# Side-chain choices in a minibinder for a scallop peptidoglycan-recognition protein

The target is a peptidoglycan-recognition protein from the bay scallop, Argopecten irradians.

Target sequence: MGFSLIVGGTSDRICDNIHVISRDDWGARSPTTRSGLSDPVNMFLVHHTATDTCDDVSSCSSILRGIQNYHINNKEWSDIGYSFLIGGDGQVYEGRGWGVVGAHTYNYNRRGYAVSFIGNFETTLPSTRARNAARALIQCGVDKGHINEDYTLHGHRDADRRVHPTVCPGQRLYDEISTWPHFDSNVPR

Starting minibinder, 67 residues: VDYIIEDRDERKELLHYLAEAALRNPGLAPEFERAVRAVLPQAEDEADREAIERQGRRYEERRRALQ

Folding the sequences together gives this model.
Amino acid sequence: MGFSLIVGGTSDRICDNIHVISRDDWGARSPTTRSGLSDPVNMFLVHHTATDTCDDVSSCSSILRGIQNYHINNKEWSDIGYSFLIGGDGQVYEGRGWGVVGAHTYNYNRRGYAVSFIGNFETTLPSTRARNAARALIQCGVDKGHINEDYTLHGHRDADRRVHPTVCPGQRLYDEISTWPHFDSNVPR
Amino acid sequence: VDYIIEDRDERKELLHYLAEAALRNPGLAPEFERAVRAVLPQAEDEADREAIERQGRRYEERRRALQ
């Protein structure tokens, strides 16, 4: 019946229930450079990888290494572009992480963090575990001060399209996130 | 349009997207070429500059393969 149990419980428990598969655990290469990002951000972006899905750490890790290789080797980026990724196993995988500028959403890489669901979600949804993990990750980001409480949530497609029209994160997933709290199809200019 | 882009990855993100657009629509090739010329002086070091130049060369190779 202590006051401390009431005040601290909800926020700490949400973050306590998130296990992030570390870069070392999925076999990430070291980034070539990192640019710091000042928290908090006002936006959170949802992507899909448009790859095959995965249902365990081994298969998800293999896909992540492939994505990272493509971003570093072919796009000449410093690292995998996303802040985090989520597999069909419901696990959260560390991309660039909090506090690091991404390469996920042109014009918005300094204004928001991003999660990418591993798979192609034009016609199917990510698993229930994956969707729950994404919402928990976002709330943890808010609770830890990485994301403002009044943030807006967007699909990748909602971002400024002058140079990059996209269907990402896939129509079926986009319809789902459009029902989530904080969703806004209009990004700030 | 001026391409002044502070972050090295975002400069290359721009080039990737413009290259893909120009490969789909050849009328956009001049826009890609302008972007390369605009971001080259912004390169932070020699490796960054070489990466930008490689993207330009890869685009030209891919463009020729489609002709």
């Amino acid at each position: 019946m202590g006051f401390s149990l009431i005040v601290g419980g909800t926020s700490d428990r949400i973050c306590d229930n998130i296990h992030v598969i570390s870069r070392d655990d999925w076999g990430a290469r070291s980034p070539t450079t990192r640019s710091g990002l000042s928290d908090p951000v006002n936006m959170f972006l949802v992507h899909h990888t448009a790859t095959d899905t995965c249902d365990d750490v081994s298969s998800c890790s293999s896909i992540l290494r492939g994505i990272q290789n493509y971003h570093i080797n072919n796009k000449e980026w410093s690292d995998i572009g996303y802040s985090f990724l989520i597999g069909g196993d419901g696990q959260v995988y560390e991309g660039r992480g909090w506090g690091v500028v991404g390469a996920h959403t042109y014009n918005y890489n300094r204004r928001g963090y991003a999660v990418s669901f591993i798979g192609n979600f034009e016609t199917t949804l990510p698993s229930t575990r994956a969707r729950n993990a994404a919402r928990a990750l976002i709330q943890c980001g808010v609770d830890k001060g990485h994301i403002n409480e009044d943030y807006t949530l967007h699909g990748h497609r909602d971002a400024d399209r002058r140079v990059h029209p996209t269907v990402c994160p896939g129509q079926r997933l986009y319809d789902e996130i459009s029902t989530w709290p904080h969703f806004d199809s209009n990004v700030p200019r | 349009v001026d391409y002044i882009i502070e972050d090295r990855d975002e400069r290359k993100e721009l080039l990737h997207y413009l290259a893909e657009a120009a490969l789909r629509n050849p009328g956009l090739a001049p826009e890609f070429e302008r972007a390369v010329r605009a971001v080259l002086p912004q390169a932070e070091d020699e490796a960054d500059r070489e990466a930008i130049e490689r993207q330009g060369r890869r685009y030209e190779e891919r463009r020729r393969a489609l002709q």

The site consists mostly of target loops, including E76 to S78, R96, A103 to R110, V163 and H164, with N73 to K75 on a helix. Nothing here is measured: all structures are computed, and each outcome reflects how a prediction model scores the interface.

Each variant is compared with the parent sequence, meaning the best design up to that point. All substitutions are in the binder.

## H16K, Y17T, R54Y

Q: What happens with H16K and Y17T in helix 1, plus R54Y in helix 3?

A: The variant scores far below the parent sequence. Originally, binder H16 rests against target K75, Y17 against target Y106 and H164, and R54 forms a salt bridge with target E76. The variant cannot be placed reliably, so its new contacts are unknown and no single substitution can be blamed.

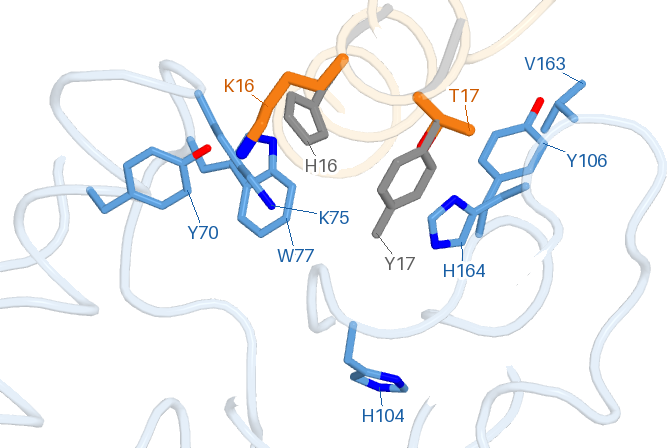
Y17T and H16K laid onto the parent pose near target K75, Y106 and H164, with old side chains gray, new ones orange and target residues blue. Throughout, dashed lines are the polar contacts of just the one model drawn; only those that persist from model to model count as bonds in the text.

## D7S, K12R, L14Y, Y17S

Q: How does the loop substitution D7S fare alongside K12R, L14Y and Y17S in helix 1?

A: The set is predicted to be severely damaging. In the parent, D7 pairs with target R110, K12 lies against target E76, and L14 and Y17 both touch target Y106. No dependable complex emerges afterward, perhaps because the serines remove both a charge and an aromatic surface.

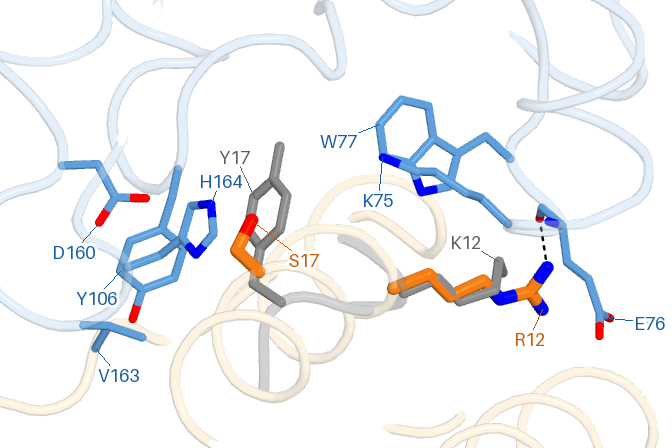
Y17S and K12R with target E76, Y106 and H164.

## E13R

Q: What does E13R, a charge reversal in helix 1, do?

A: It is far inferior by the score. The glutamate lies against target W77 and Y106 and hydrogen-bonds to N109 and the backbone of T105 and Y106. With arginine, the binder's placement becomes uncertain, suggesting that this spot does not accommodate a bulky, positive group.

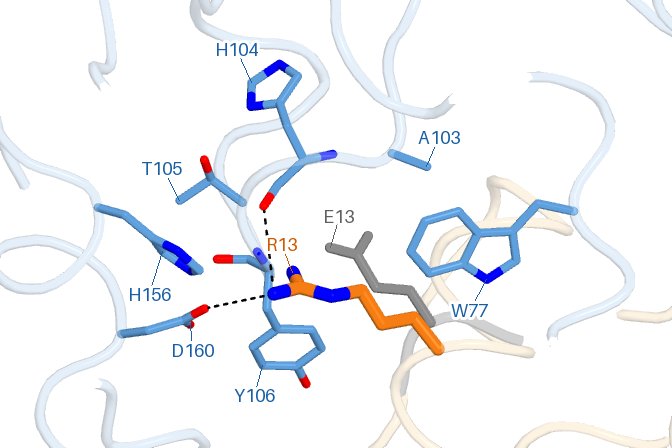
E13R among target W77, H104, T105 and Y106.

## E13M

Q: What does E13M, which removes the charge at that position, do?

A: It is far superior by the score, and this variant becomes the parent sequence. Methionine gives up the glutamate's hydrogen bonds but keeps contact with target W77 and Y106 and adds A103, H104 and T105. A flexible, nonpolar chain probably fits between these aromatic residues without the cost of stripping water from a charge.

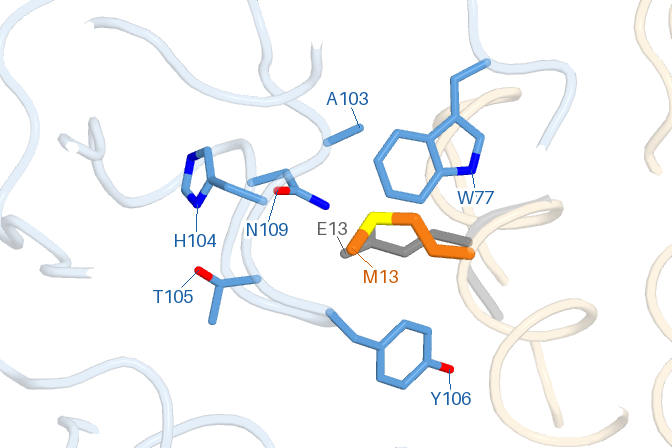
E13M with target W77 and A103 to Y106.

## E10D

Q: How does shortening an acid in helix 1, E10D, affect the design?

A: The substitution is predicted to be deleterious. Binder E10 touches target Y106 and hydrogen-bonds to N109 and the backbone of N107, whereas aspartate keeps only the N109 bond. Since the charge is unchanged, reach appears to matter.

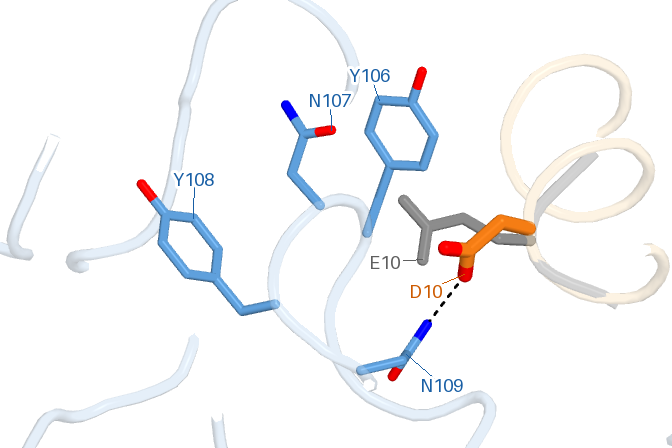
E10D beside target Y106, N107 and N109.

## D9Q, L14I, R58E

Q: What follows from D9Q and L14I in helix 1, with R58E in helix 3?

A: The score falls far below the parent's, and no trustworthy arrangement remains. Binder D9 normally touches target W77, hydrogen-bonds to S78 and forms a salt bridge with R96. Binder L14 meets target Y106 and V163, while R58 bonds to the target's N74 backbone. Glutamine cannot form the salt bridge, and glutamate cannot donate that backbone bond, so either loss could contribute.

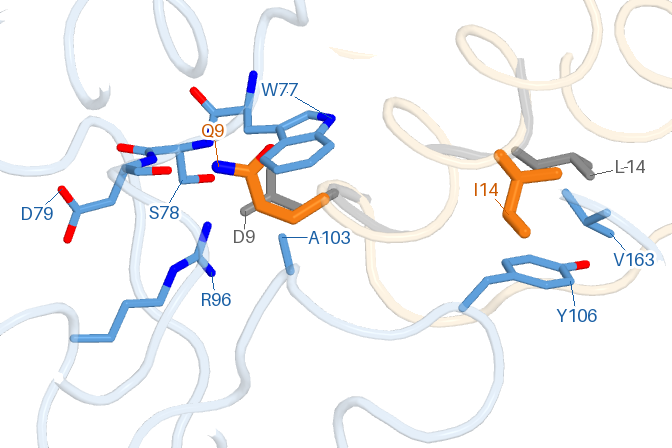
D9Q and L14I overlaid on the parent pose, with target S78, R96 and Y106.

## E6L, M13L, H16V

Q: Where does the combination of E6L in the loop with M13L and H16V rank?

A: It is predicted to be strongly deleterious. The parent has a salt bridge from E6 to target R110, M13 nestled by target W77 and Y106, and H16 against target K75. All three become branched aliphatic residues, but the resulting model is too uncertain to show which matters.

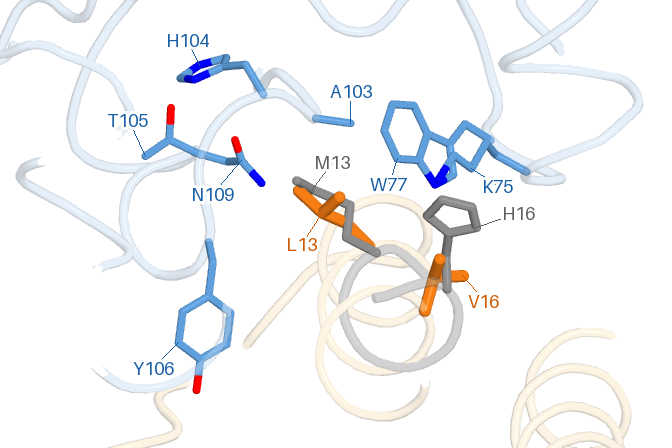
M13L and H16V with target K75, W77 and Y106.

## Y17D, A47R, Q55L

Q: What is the effect of Y17D together with A47R and Q55L in helix 3?

A: The trio is predicted to be beneficial and is carried forward. Position 17 trades ring contacts with target V163 and H164 for a hydrogen bond and continued contact with H164. Binder L55 settles against target E76, which the glutamine only brushes, and R47 grazes target T32 where alanine has no lasting partner. Binder M13 loses its contact with target T105. The new bond or the firmer packing may explain the gain, but neither is tested alone.

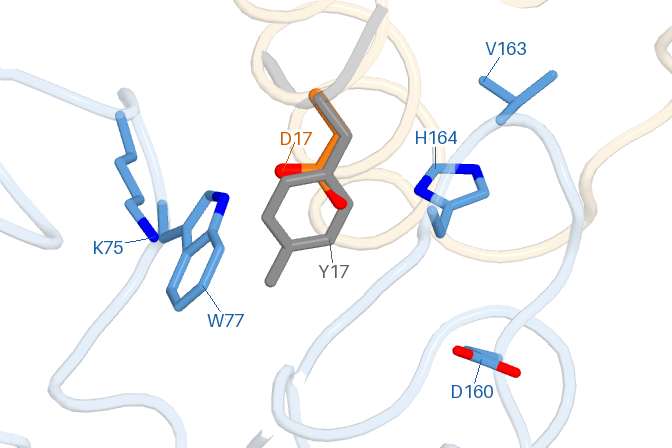
Y17D near target V163 and H164.

## D7L

Q: How does the design respond to D7L in the loop?

A: This variant is inferior by the score. The aspartate's salt bridge to target R110 disappears, and leucine finds no stable partner. Contacts appear elsewhere, including a hydrogen bond from binder R24 to target H164, but in this background they apparently do not compensate.

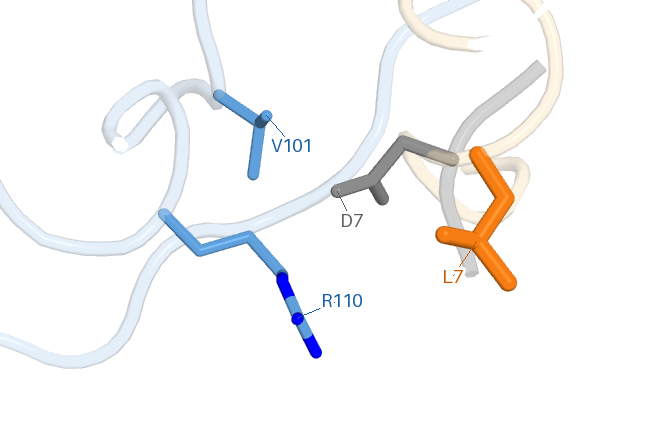
D7L with target V101 and R110.

## H16F, D17N, R47A, L55R

Q: What comes of combining H16F, D17N, R47A and L55R?

A: The variant scores below the parent sequence. Binder F16 and N17 preserve the contacts with target K75 and H164, while A47 drops a faint one with target T32. The new R55 bonds to the target's N74 backbone and pairs with E76, just as binder R58 loses those same interactions. One arginine may simply displace the other, though that need not be the cause of the decline.

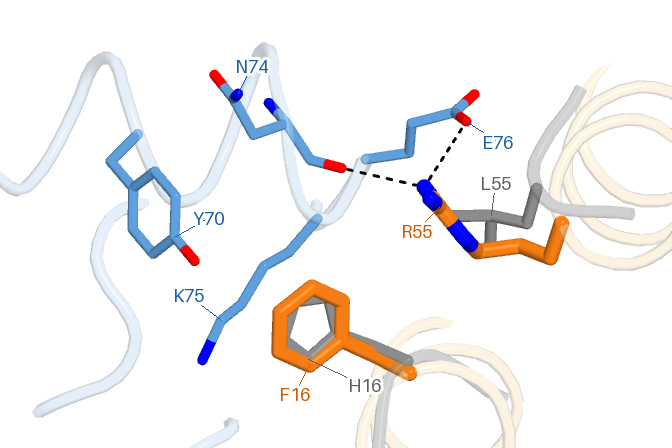
L55R and H16F beside target N74, K75 and E76.

## M13L, D17Q, L55A, R58I

Q: How do M13L, D17Q, L55A and R58I perform together?

A: They are predicted to be highly damaging. Binder L13 touches the same residues as methionine, but Q17 loses the hydrogen bond to target H164. Both A55 and I58 let go of target E76, and the bond to the N74 backbone goes too. Weakened contact along helix 3 is a plausible explanation.

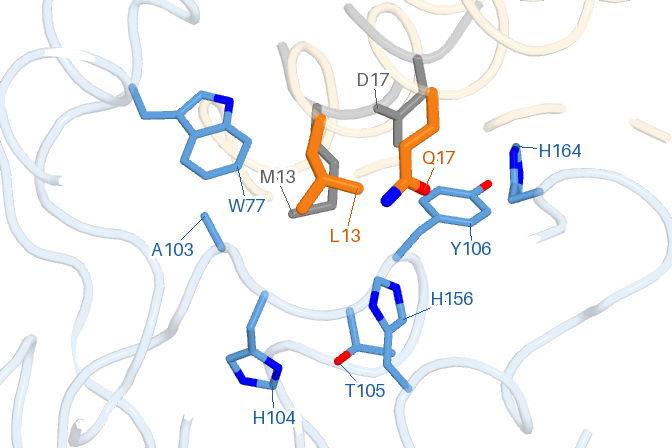
M13L and D17Q with target W77, Y106 and H164.

## E6A, D7L, H16F, D48E

Q: What results from E6A, D7L and H16F, with D48E in helix 3?

A: The variant scores above the parent sequence and replaces it. Positions 6 and 7 both give up salt bridges to target R110, but L7 now lies against target V101 and R110. Binder F16 reaches target N74 as well as K75, and position 48 stays out of contact. Binder D9, E10 and M13 gain packing, while I5 loosens from target Y106.

D7L alone and H16F in another combination both appear in inferior variants, so context seems to matter. Which substitution supplies the gain is unresolved.

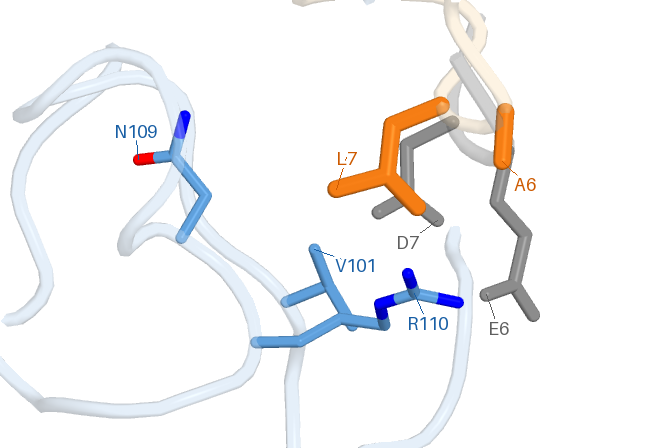
D7L and E6A near target V101 and R110.

## L18I, L28I, R54S, L55Q

Q: What happens when L18I, L28I, R54S and L55Q alter all three helices?

A: The result is far inferior by the score, with no reliable docking. In the parent, L18 touches target V163, L28 has no lasting target contact, and R54 and L55 both engage target E76. Removing charge and nonpolar surface around E76 may be responsible, although the isoleucines could also disturb their helices.

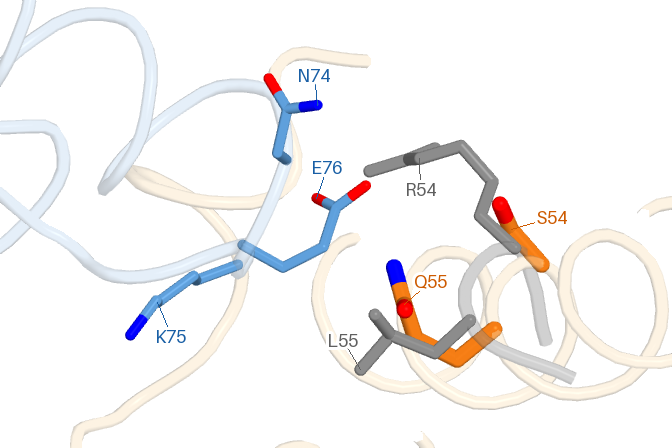
L55Q and R54S superimposed on the parent pose, with target N74, K75 and E76.

## L7E

Q: What does returning an acid to the loop through L7E do?

A: It is predicted to be neutral, and the parent sequence keeps L7. Glutamate forms a salt bridge with target R110 but lacks leucine's contact with V101. Meanwhile, binder I5 regains target Y106 and binder L18 loses target V163. These exchanges seem to roughly cancel.

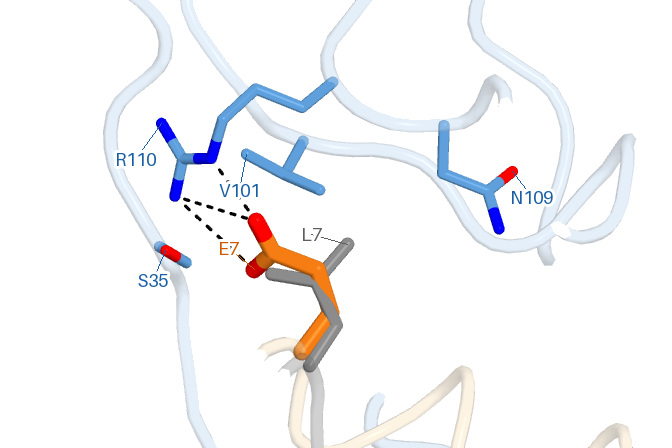
L7E beside target V101 and R110.

## D9Q, L14P, A21S

Q: How does helix 1 take D9Q, L14P and A21S?

A: The combination is predicted to be severely deleterious. It alters D9, the partner of target S78 and R96, along with L14 against target Y106 and A21 at the fringe of target V163 and H164. The new contacts cannot be determined. Besides the lost charge, proline may distort the helix.

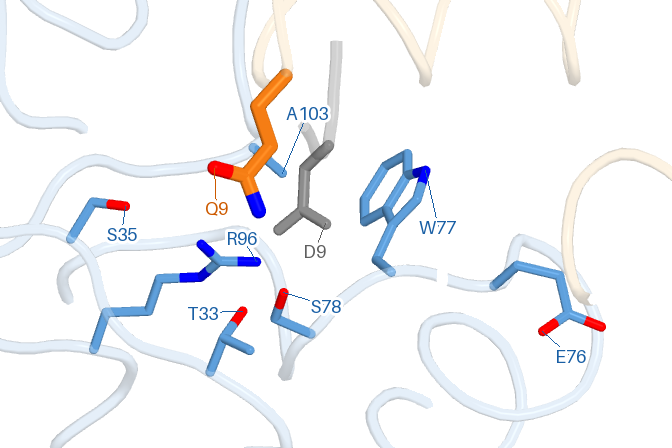
D9Q laid onto the parent pose near target W77, S78 and R96.

## I5V, D9H, L14M

Q: What is the outcome of I5V in the loop with D9H and L14M?

A: This variant scores far below the parent and has no well-defined placement. Binder I5 and L14, which meet target Y106 lightly and firmly respectively, both stay nonpolar. D9H is the most drastic chemical change, so losing the salt bridge to target R96 is a reasonable but unproven explanation.

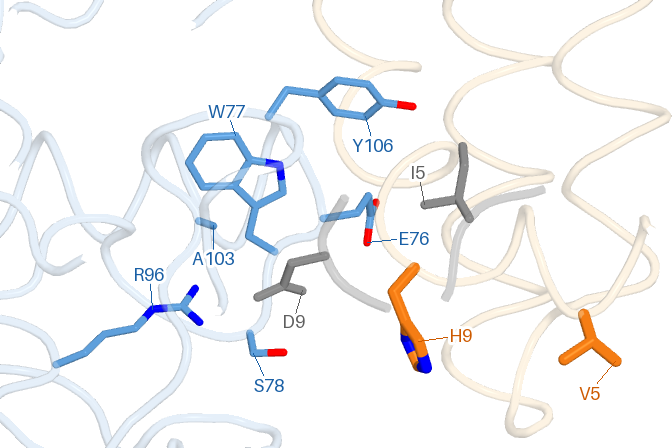
D9H and I5V overlaid on the parent pose, with target S78, R96 and Y106.

## A6E, E10S, A21N

Q: How do A6E, E10S and A21N compare with the parent sequence?

A: They are far inferior by the score, and the binder shifts on the target. Serine keeps none of E10's contacts with target Y106, N107 and N109, and positions 6 and 21 lose their glancing contacts. Binder F16 also parts from target N74, and R58 from the target's N73 backbone. As with E10D, too short a side chain at position 10 may contribute.

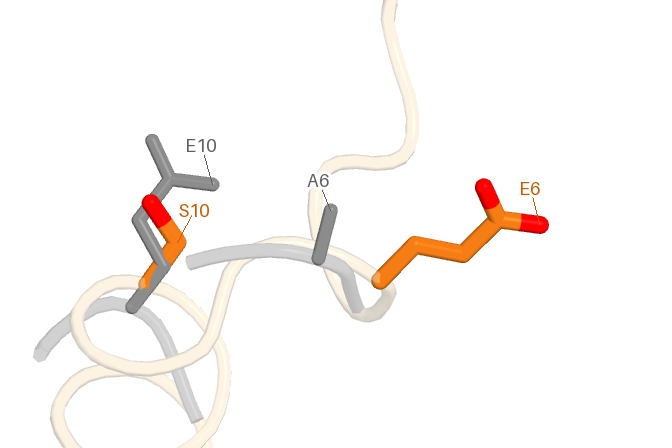
E10S and A6E with the old binder laid onto the new pose, where no target residue is near enough to draw.

## E10F, L18K, A21S, L55F

Q: What do E10F, L18K, A21S and L55F produce?

A: They are predicted to be strongly damaging, leaving no credible complex to inspect. Phenylalanine cannot reproduce E10's hydrogen bonds to target N107 and N109. The other substitutions add polarity near target V163 and bulk near target E76, so several causes are possible.

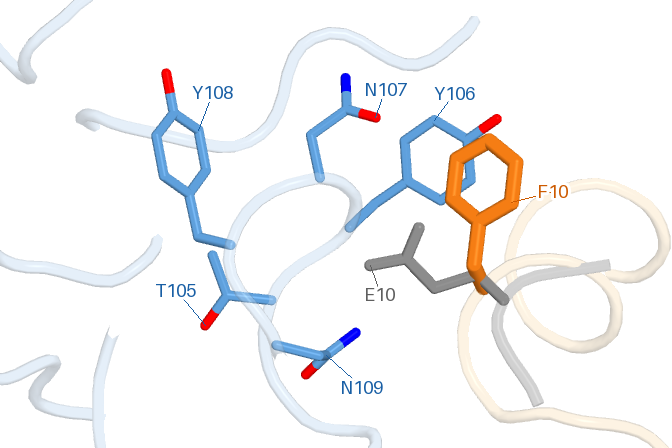
E10F superimposed on the parent pose beside target Y106, N107 and N109.

## The resulting design and what the target favors

The best design carries E13M, then Y17D, A47R and Q55L, then E6A, D7L, H16F and D48E. It scores far above the start, and its interface is predicted with confidence.

Final sequence: VDYIIALRDERKMLLFDLAEAALRNPGLAPEFERAVRAVLPQAEDEREREAIERLGRRYEERRRALQ

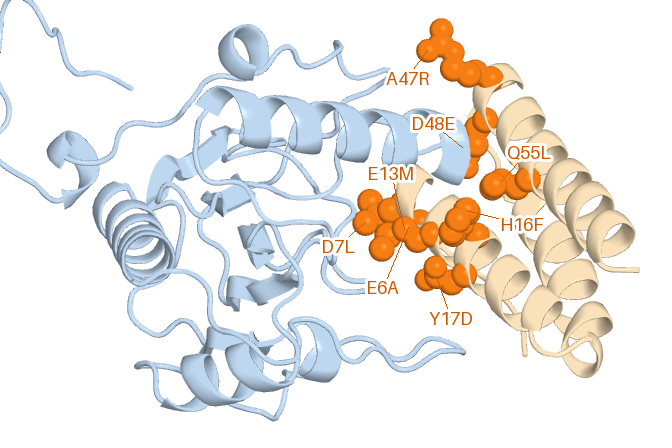
The whole final complex, with the target pale blue, the binder pale orange and side chains that differ from the start as orange spheres.

The predictions favor an interface centered on helix 1, with methionine at position 13 against target W77 and A103 to Y106, and glutamate at position 10 reaching target N107 and N109. Single substitutions support both choices. Aspartate at position 9, facing target S78 and R96, and leucine at 14, against target Y106, also appear favored, though they are only ever changed in combinations.

Around this core, the best-scoring model places binder R54, L55 and R58 about target E76, F16 by target N74 and K75, L18 on target V163, and R24 in a hydrogen bond with target H164. Position 7 accepts leucine or glutamate beside target R110 in the final background. The predictions argue against arginine at 13 or a shorter acid at 10 and, less directly, against removing the charge at 9 or the arginines at 54 and 58.